Researcher: The target is an arginine repressor from Paenibacillus: MHKENGPKSRAVRKRQEALVDLILGGKYNSQQAILDALKEKEKSLDEEFGISQSTLSRDLQVLKIDKSPEGFYVVSSNLEEERMGAALDGLLALANAKAHHPVDFTCITCDEGYEKLIAKGIRGKYKEKVLATICDSGTVVIMHSSSIQGLF

The starting binder is a nanobody, numbered sequentially along its chain: DVQLVESGGGLVHPGGSLRLSCAASGRTSSTRFIGWFRQAPGKDREFVAAISWRVGLIYYADSVQGRFTISRDNDKNSVYLQMNSLKPEDTAVYYCAAHTYLSSVRDSSGYGYWGRGTQVTVSS

A model of the two together, with the target as the first chain:
Amino acid sequence: MHKENGPKSRAVRKRQEALVDLILGGKYNSQQAILDALKEKEKSLDEEFGISQSTLSRDLQVLKIDKSPEGFYVVSSNLEEERMGAALDGLLALANAKAHHPVDFTCITCDEGYEKLIAKGIRGKYKEKVLATICDSGTVVIMHSSSIQGLF
Amino acid sequence: DVQLVESGGGLVHPGGSLRLSCAASGRTSSTRFIGWFRQAPGKDREFVAAISWRVGLIYYADSVQGRFTISRDNDKNSVYLQMNSLKPEDTAVYYCAAHTYLSSVRDSSGYGYWGRGTQVTVSS
């Protein structure tokens, strides 16, 4: 007998998403406070999660939601990562940083001494589509967007 | 990446109303909330309101509860902030932001993408 669906149903996913969003939006110092708040939000969402205390306790464990030192429930496994991630994101925003993907690499071999001239020409022809060039004795490595058709 | 564009700011008299809009585009799959923050000159950026992207939970700062209403238009990937009964202390640059991390929705550190902001000025 095969079970094609995992134990996570659509209803379980929706309940757990709502629980995470509830924790992120509020301050709760007890599991009963979380349960009460979830029931209150069911009215505004026209939803019925039907959660018991024991189901909530298991959900909190699965979702890694624990009390912080301040006594409120938070996503504990991500607390330090969120602080570090937010600091990085603030720096990225200040620097106007942009992520690029997908990115391809093209390696060009040539006689020694032509590397910089080739790299300069490639940057001039393709401009913003070339993200970086690295020149090393007889080699130019080009990091570029995959959208460059016929790079040569 | 998520791109956020605010609009609807302006100058109003005390007691007046404004409606701010935030158009979201790009990769919104990791976004849990769209939030509004504001920053007055010389003050820290403060939370105003947030609405969860998929679930629809809504949160307000105490200072705006009952006067401001946040809403979402699913078809337009847009979030709105209806601001009624405006007061001079509501004067600030208002920012739309996408909550992508797992810190509190009320903490700006949980927001990975920010709009440029729109000025709201409330004066007699």

Modeller: Every structure and binding effect here is computed rather than measured.

Researcher: What's the likely effect of changing the binder's leucine 57 to phenylalanine, in CDR2?

Modeller: Likely a large gain in binding. Leucine rests against the target's Asp21, Leu22, Lys41 and Leu45. Phenylalanine keeps those contacts and reaches Ala18 and Phe49 too, while the binder's Val55 also meets that Phe49. The larger nonpolar side chain probably fills this mostly hydrophobic patch better. This mutant becomes the incumbent, the design on which we build.

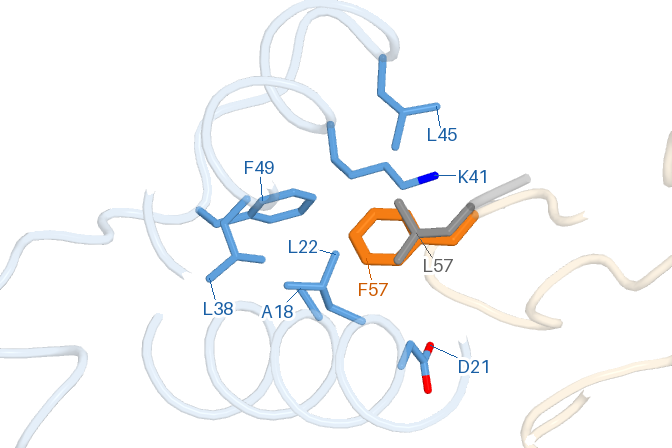
Leucine 57 to phenylalanine, with the old side chain gray, the new one orange, and target residues including Leu22, Leu45 and Phe49 blue. Dashes in these pictures mark polar contacts in a single prediction; only those that persist from model to model count as bonds in the text.

Researcher: With serine 52 to glycine and glycine 56 to glutamine, both in CDR2, is binding tighter or looser than the incumbent's?

Modeller: Much looser, by prediction. The binder's position 52 gives up its contact with target Asp21, and Gln56 only grazes target Leu45, as glycine does. Binder Val55 also leaves the target's Glu17 and Ala18, and binder Tyr59 loses its hydrogen bond to the Asp21 backbone. Either mutation could be responsible.

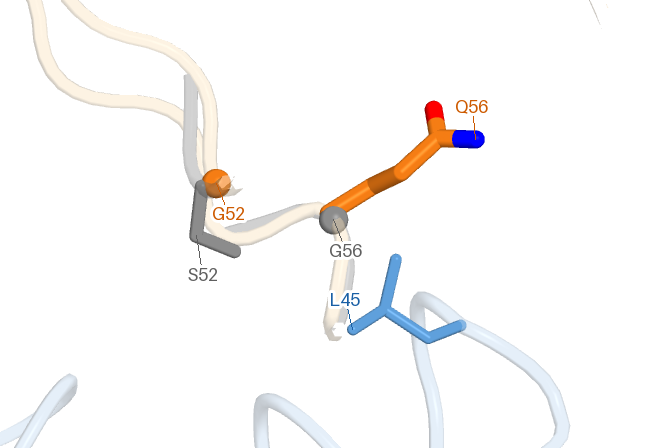
Serine 52 to glycine and glycine 56 to glutamine, with target Leu45 and the old binder overlaid on the new pose.

Researcher: Is the phenylalanine 57 to tyrosine mutant predicted to bind more strongly?

Modeller: No, it is predicted to bind more weakly. Tyrosine keeps most of the ring's contacts, but both it and the binder's Val55 lose the target's Phe49. The added hydroxyl seems poorly suited to that nonpolar end of the patch.

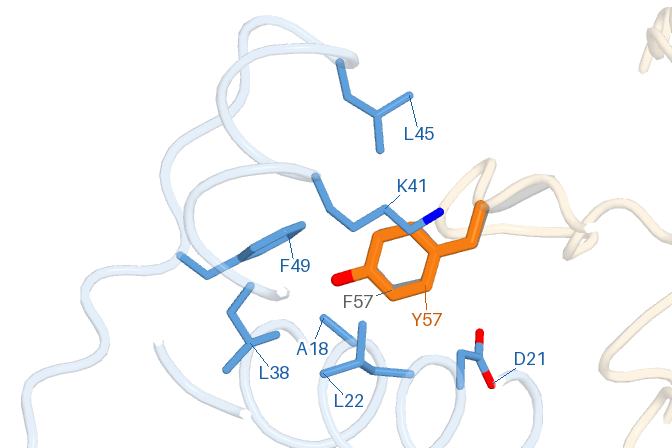
Phenylalanine 57 to tyrosine, among target residues including Leu22, Leu45 and Phe49.

Researcher: What's the likely effect of phenylalanine 57 to threonine?

Modeller: A large predicted loss. Threonine and the binder's Ser52 each gain a hydrogen bond to target Asp21, but the ring's contacts with the target's Ala18, Leu22, Lys41, Leu45 and Phe49 disappear. The new polar bonds apparently cannot replace so much buried surface.

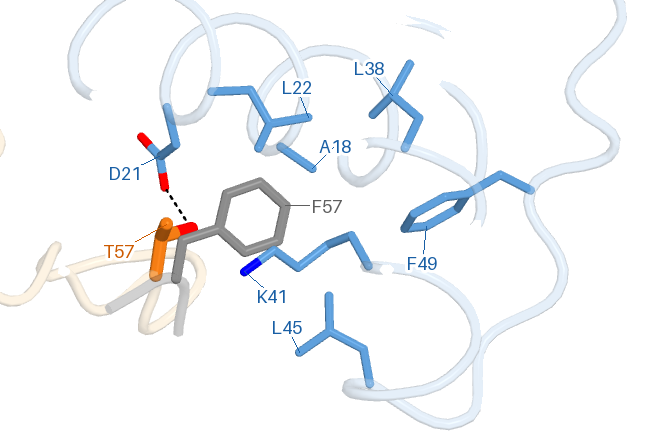
Phenylalanine 57 to threonine, with target residues including Asp21, Leu22 and Phe49.

Researcher: Does glycine 56 to valine make binding tighter or looser?

Modeller: Looser, in the model. Where glycine only brushes target Leu45, valine's backbone forms a hydrogen bond to target Lys41. Despite other new contacts, the neighbouring binder Phe57 loses the target's Leu45 and Phe49. Glycine's flexibility may help the loop seat that ring.

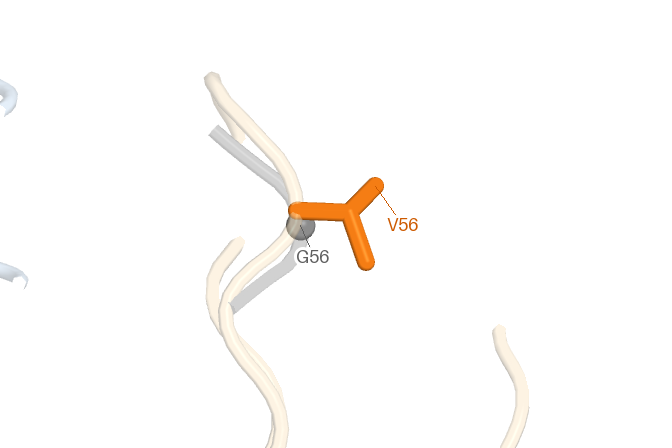
Glycine 56 to valine, with the old binder overlaid on the new pose.

Researcher: In CDR3, are histidine 99 to leucine and serine 103 to arginine together predicted to strengthen binding?

Modeller: Yes, predicted binding is stronger. The binder's Ser103 hardly reaches the target, whereas arginine lies against the target's Asn78 and Glu82 and forms a salt bridge with the latter. Binder Leu99 makes less contact with target Leu24 than histidine does. Elsewhere in the binder, Ser52 gains a hydrogen bond to target Asp21, and Ser104 loses one to the Leu24 backbone. The charge pair is a plausible cause, but neither mutation is tested alone. Both carry forward in the new incumbent.

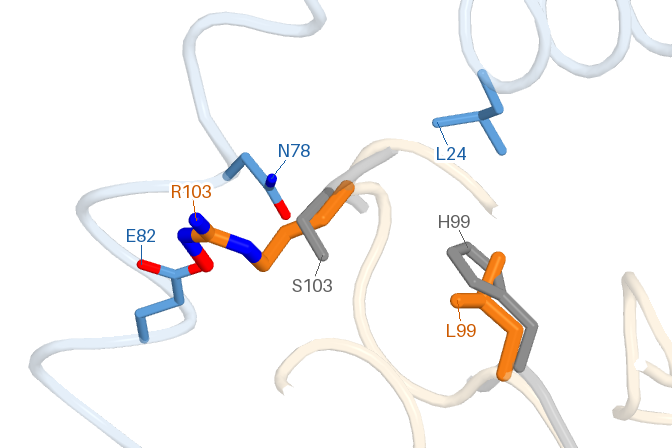
Histidine 99 to leucine and serine 103 to arginine, with target Leu24, Asn78 and Glu82 and the old binder overlaid on the new pose.

Researcher: What's the likely effect of glycine 56 to alanine with phenylalanine 57 to tyrosine?

Modeller: Likely a large loss in binding. Alanine still only skims target Leu45, tyrosine again misses target Phe49, and the binder's Ser52 lets go of target Asp21. This agrees with the earlier tyrosine result, though alanine's share is uncertain.

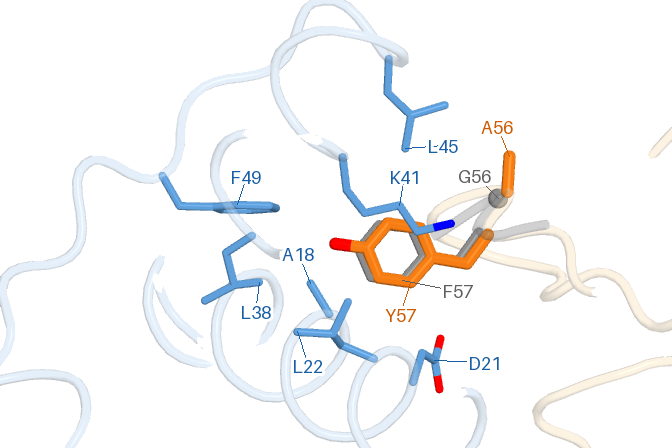
Glycine 56 to alanine and phenylalanine 57 to tyrosine, with target residues including Leu45 and Phe49.

Researcher: Is binding tighter or looser with glycine 56 to lysine and tyrosine 59 to phenylalanine, also in CDR2?

Modeller: It is expected to be much looser. Lysine makes only glancing contact with the target's Lys41 and Leu45. Without its hydroxyl, binder residue 59 still touches target Gly25 but loses the hydrogen bond to the target's Asp21 backbone and the contact with Lys41. Binder Ser52 also parts from Asp21. The hydroxyl may matter, but the paired mutation prevents a firm assignment.

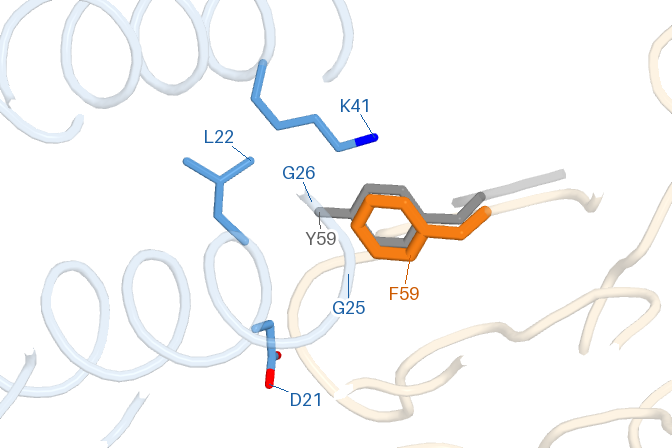
Tyrosine 59 to phenylalanine, with target residues including Asp21, Gly25 and Lys41.

Researcher: Is tyrosine 59 to leucine, on its own, predicted to bind more strongly?

Modeller: No, the prediction is far weaker binding. Leucine keeps target Gly25 but loses target Lys41, and its side chain cannot donate the hydrogen bond to the Asp21 backbone. The binder's Phe33 also loses target Leu24. This position seems to need tyrosine's combination of reach and a polar tip.

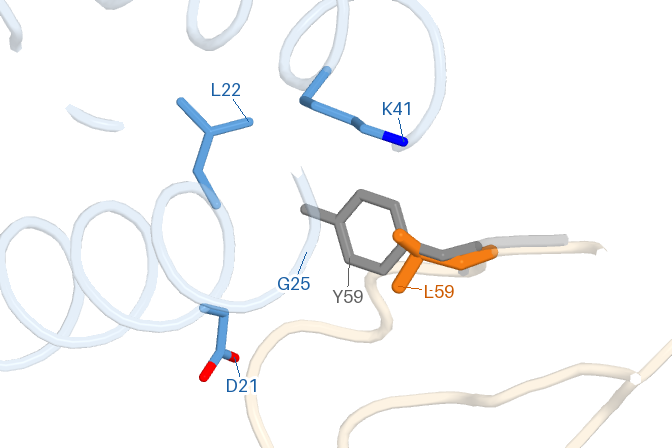
Tyrosine 59 to leucine, beside the target's Asp21, Leu22, Gly25 and Lys41.

Researcher: What's the likely effect of serine 104 to glycine with valine 105 to alanine, in CDR3?

Modeller: A loss in predicted binding. Binder position 104 scarcely touches target Leu24 either way. Alanine retains valine's backbone-to-backbone hydrogen bond with Leu24 but no longer nestles against that residue. Lost hydrophobic contact, a floppier loop, or both could explain it.

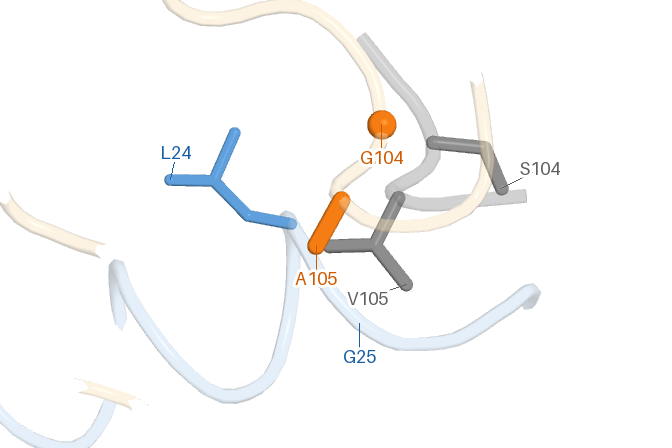
Serine 104 to glycine and valine 105 to alanine, beside the target's Leu24 and Gly25.

Researcher: Does phenylalanine 33 to asparagine, in CDR1, tighten or loosen binding?

Modeller: It loosens modelled binding greatly. The ring lies against the target's Asp21 and Leu24, while the smaller, polar asparagine barely reaches Asp21. The binder's Ser52 and Tyr59 lose contacts too, suggesting that the ring both covers the target helix and supports CDR2.

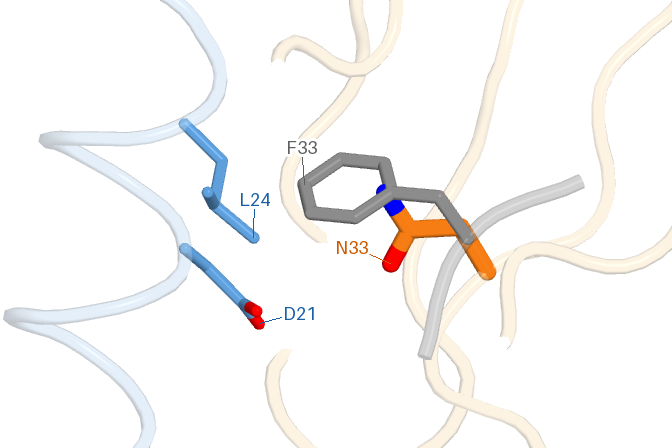
Phenylalanine 33 to asparagine, with the target's Asp21 and Leu24.

Researcher: Is the phenylalanine 57 to glutamine mutant predicted to bind more strongly?

Modeller: No, it is expected to bind far more weakly. Glutamine hydrogen-bonds to the backbones of the target's Ala18 and Leu22 and stays against Asp21 and Lys41, but loses Leu45 and Phe49. As with threonine, polar bonds look like a poor exchange for hydrophobic bulk here.

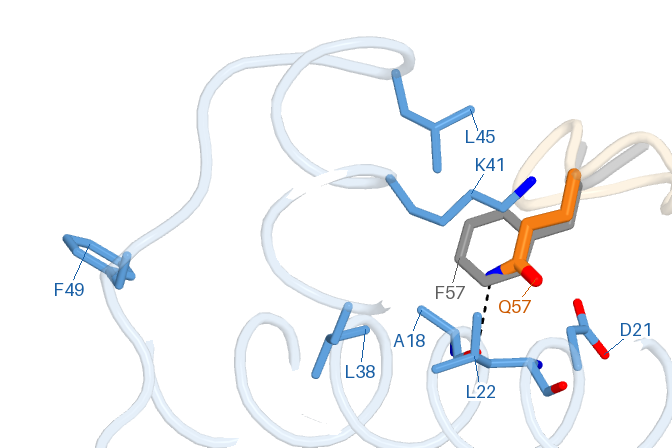
Phenylalanine 57 to glutamine, with target residues including Ala18, Leu22, Leu45 and Phe49.

Researcher: What's the likely effect of valine 105 to leucine?

Modeller: Likely a loss in binding. Leucine preserves both the backbone hydrogen bond and the close contact with target Leu24, and adds target Gly25. The contacts don't explain this result.

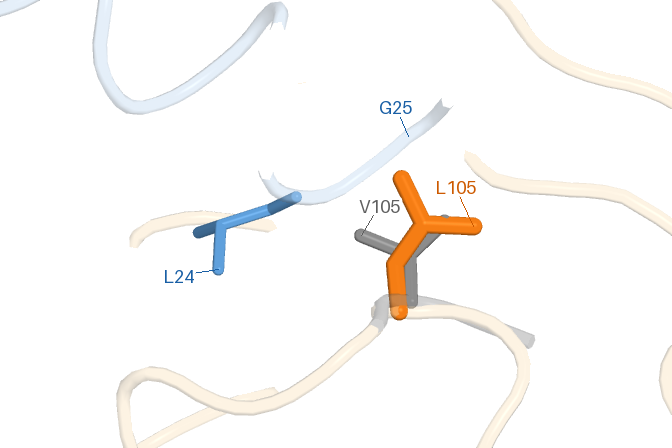
Valine 105 to leucine, next to the target's Leu24 and Gly25.

Researcher: With arginine 32 to tyrosine in CDR1 and leucine 102 to serine in CDR3, is binding tighter or looser?

Modeller: Neither; computed binding is about the same, so the incumbent stays. Tyrosine keeps target Val20 and trades the salt bridge with target Asp21 for contact with Leu24. Serine keeps target Val75 but loses Leu24 and a backbone hydrogen bond to target Asn78. Meanwhile, the binder's Arg54 switches its salt bridge from target Glu17 to Asp21, which may compensate.

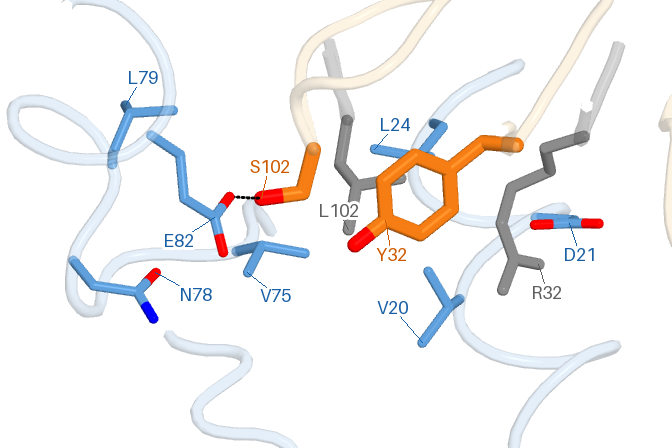
Arginine 32 to tyrosine and leucine 102 to serine, with target residues including Val20, Asp21, Leu24 and Val75.

Researcher: Is valine 55 to leucine, in CDR2, predicted to strengthen binding?

Modeller: Yes, modelled binding is stronger, and this mutant becomes the incumbent. Leucine keeps the target's Glu17 and Ala18 and exchanges Phe49 for Lys14. Binder Arg54 also settles against Glu17, though the binder's Ser52 sits less snugly on target Asp21 and its Leu102 loses the hydrogen bond to target Asn78. The longer side chain may follow the helix surface better.

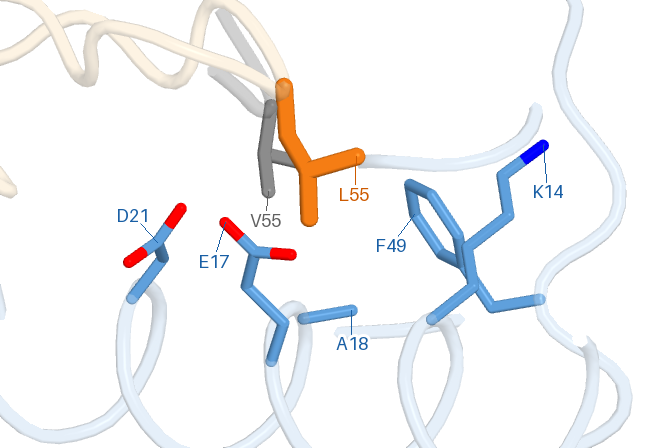
Valine 55 to leucine, with target residues including Lys14, Glu17, Ala18 and Phe49.

Researcher: Which design is best overall?

Modeller: The one combining leucine 57 to phenylalanine, histidine 99 to leucine, serine 103 to arginine and valine 55 to leucine. Its interface is confidently modelled, and it is predicted to bind far better than the starting nanobody.

Its sequence is: DVQLVESGGGLVHPGGSLRLSCAASGRTSSTRFIGWFRQAPGKDREFVAAISWRLGFIYYADSVQGRFTISRDNDKNSVYLQMNSLKPEDTAVYYCAALTYLRSVRDSSGYGYWGRGTQVTVSS

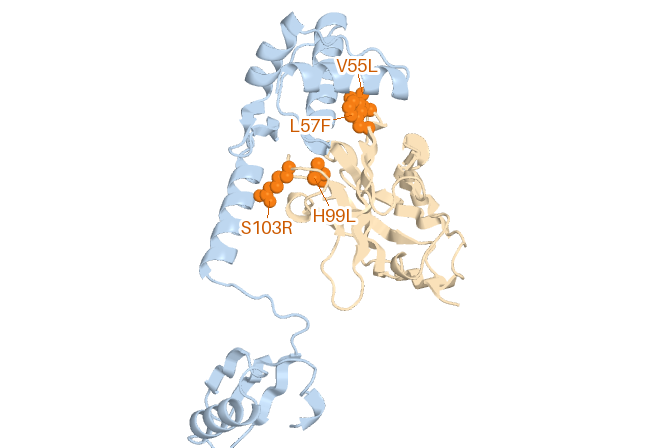
The whole final complex, with the target pale blue, the binder pale orange, and side chains that differ from the start as orange spheres.

Researcher: What does this target want from a binder?

Modeller: The predictions favor nonpolar coverage of the target's helical surface from Lys14 to Gly25, extending to Leu45 and Phe49, with polar partners for Glu17, Asp21 and Lys41.

In the binder's CDR2, that means phenylalanine at 57 for the hydrophobic patch, leucine at 55 along the helix, and tyrosine at 59 to reach the target backbone. Binder Ser52 and Arg32 engage target Asp21, while binder Arg54 pairs with target Glu17. Around target Leu24, the favored binder side chains are an aromatic ring at 33 and valine at 105. The binder's Leu99 and Arg103 are favored as a pair, although the arginine's salt bridge is not among the final model's contacts.

The predictions argue against polar or smaller side chains at 57, shrinking 33 or 59, and lengthening 105. Glycine is the safest choice at 56, since every mutant replacing it fares worse, though only valine is tested alone. Above all, they disfavor giving up hydrophobic contact at 57 in return for extra hydrogen bonds.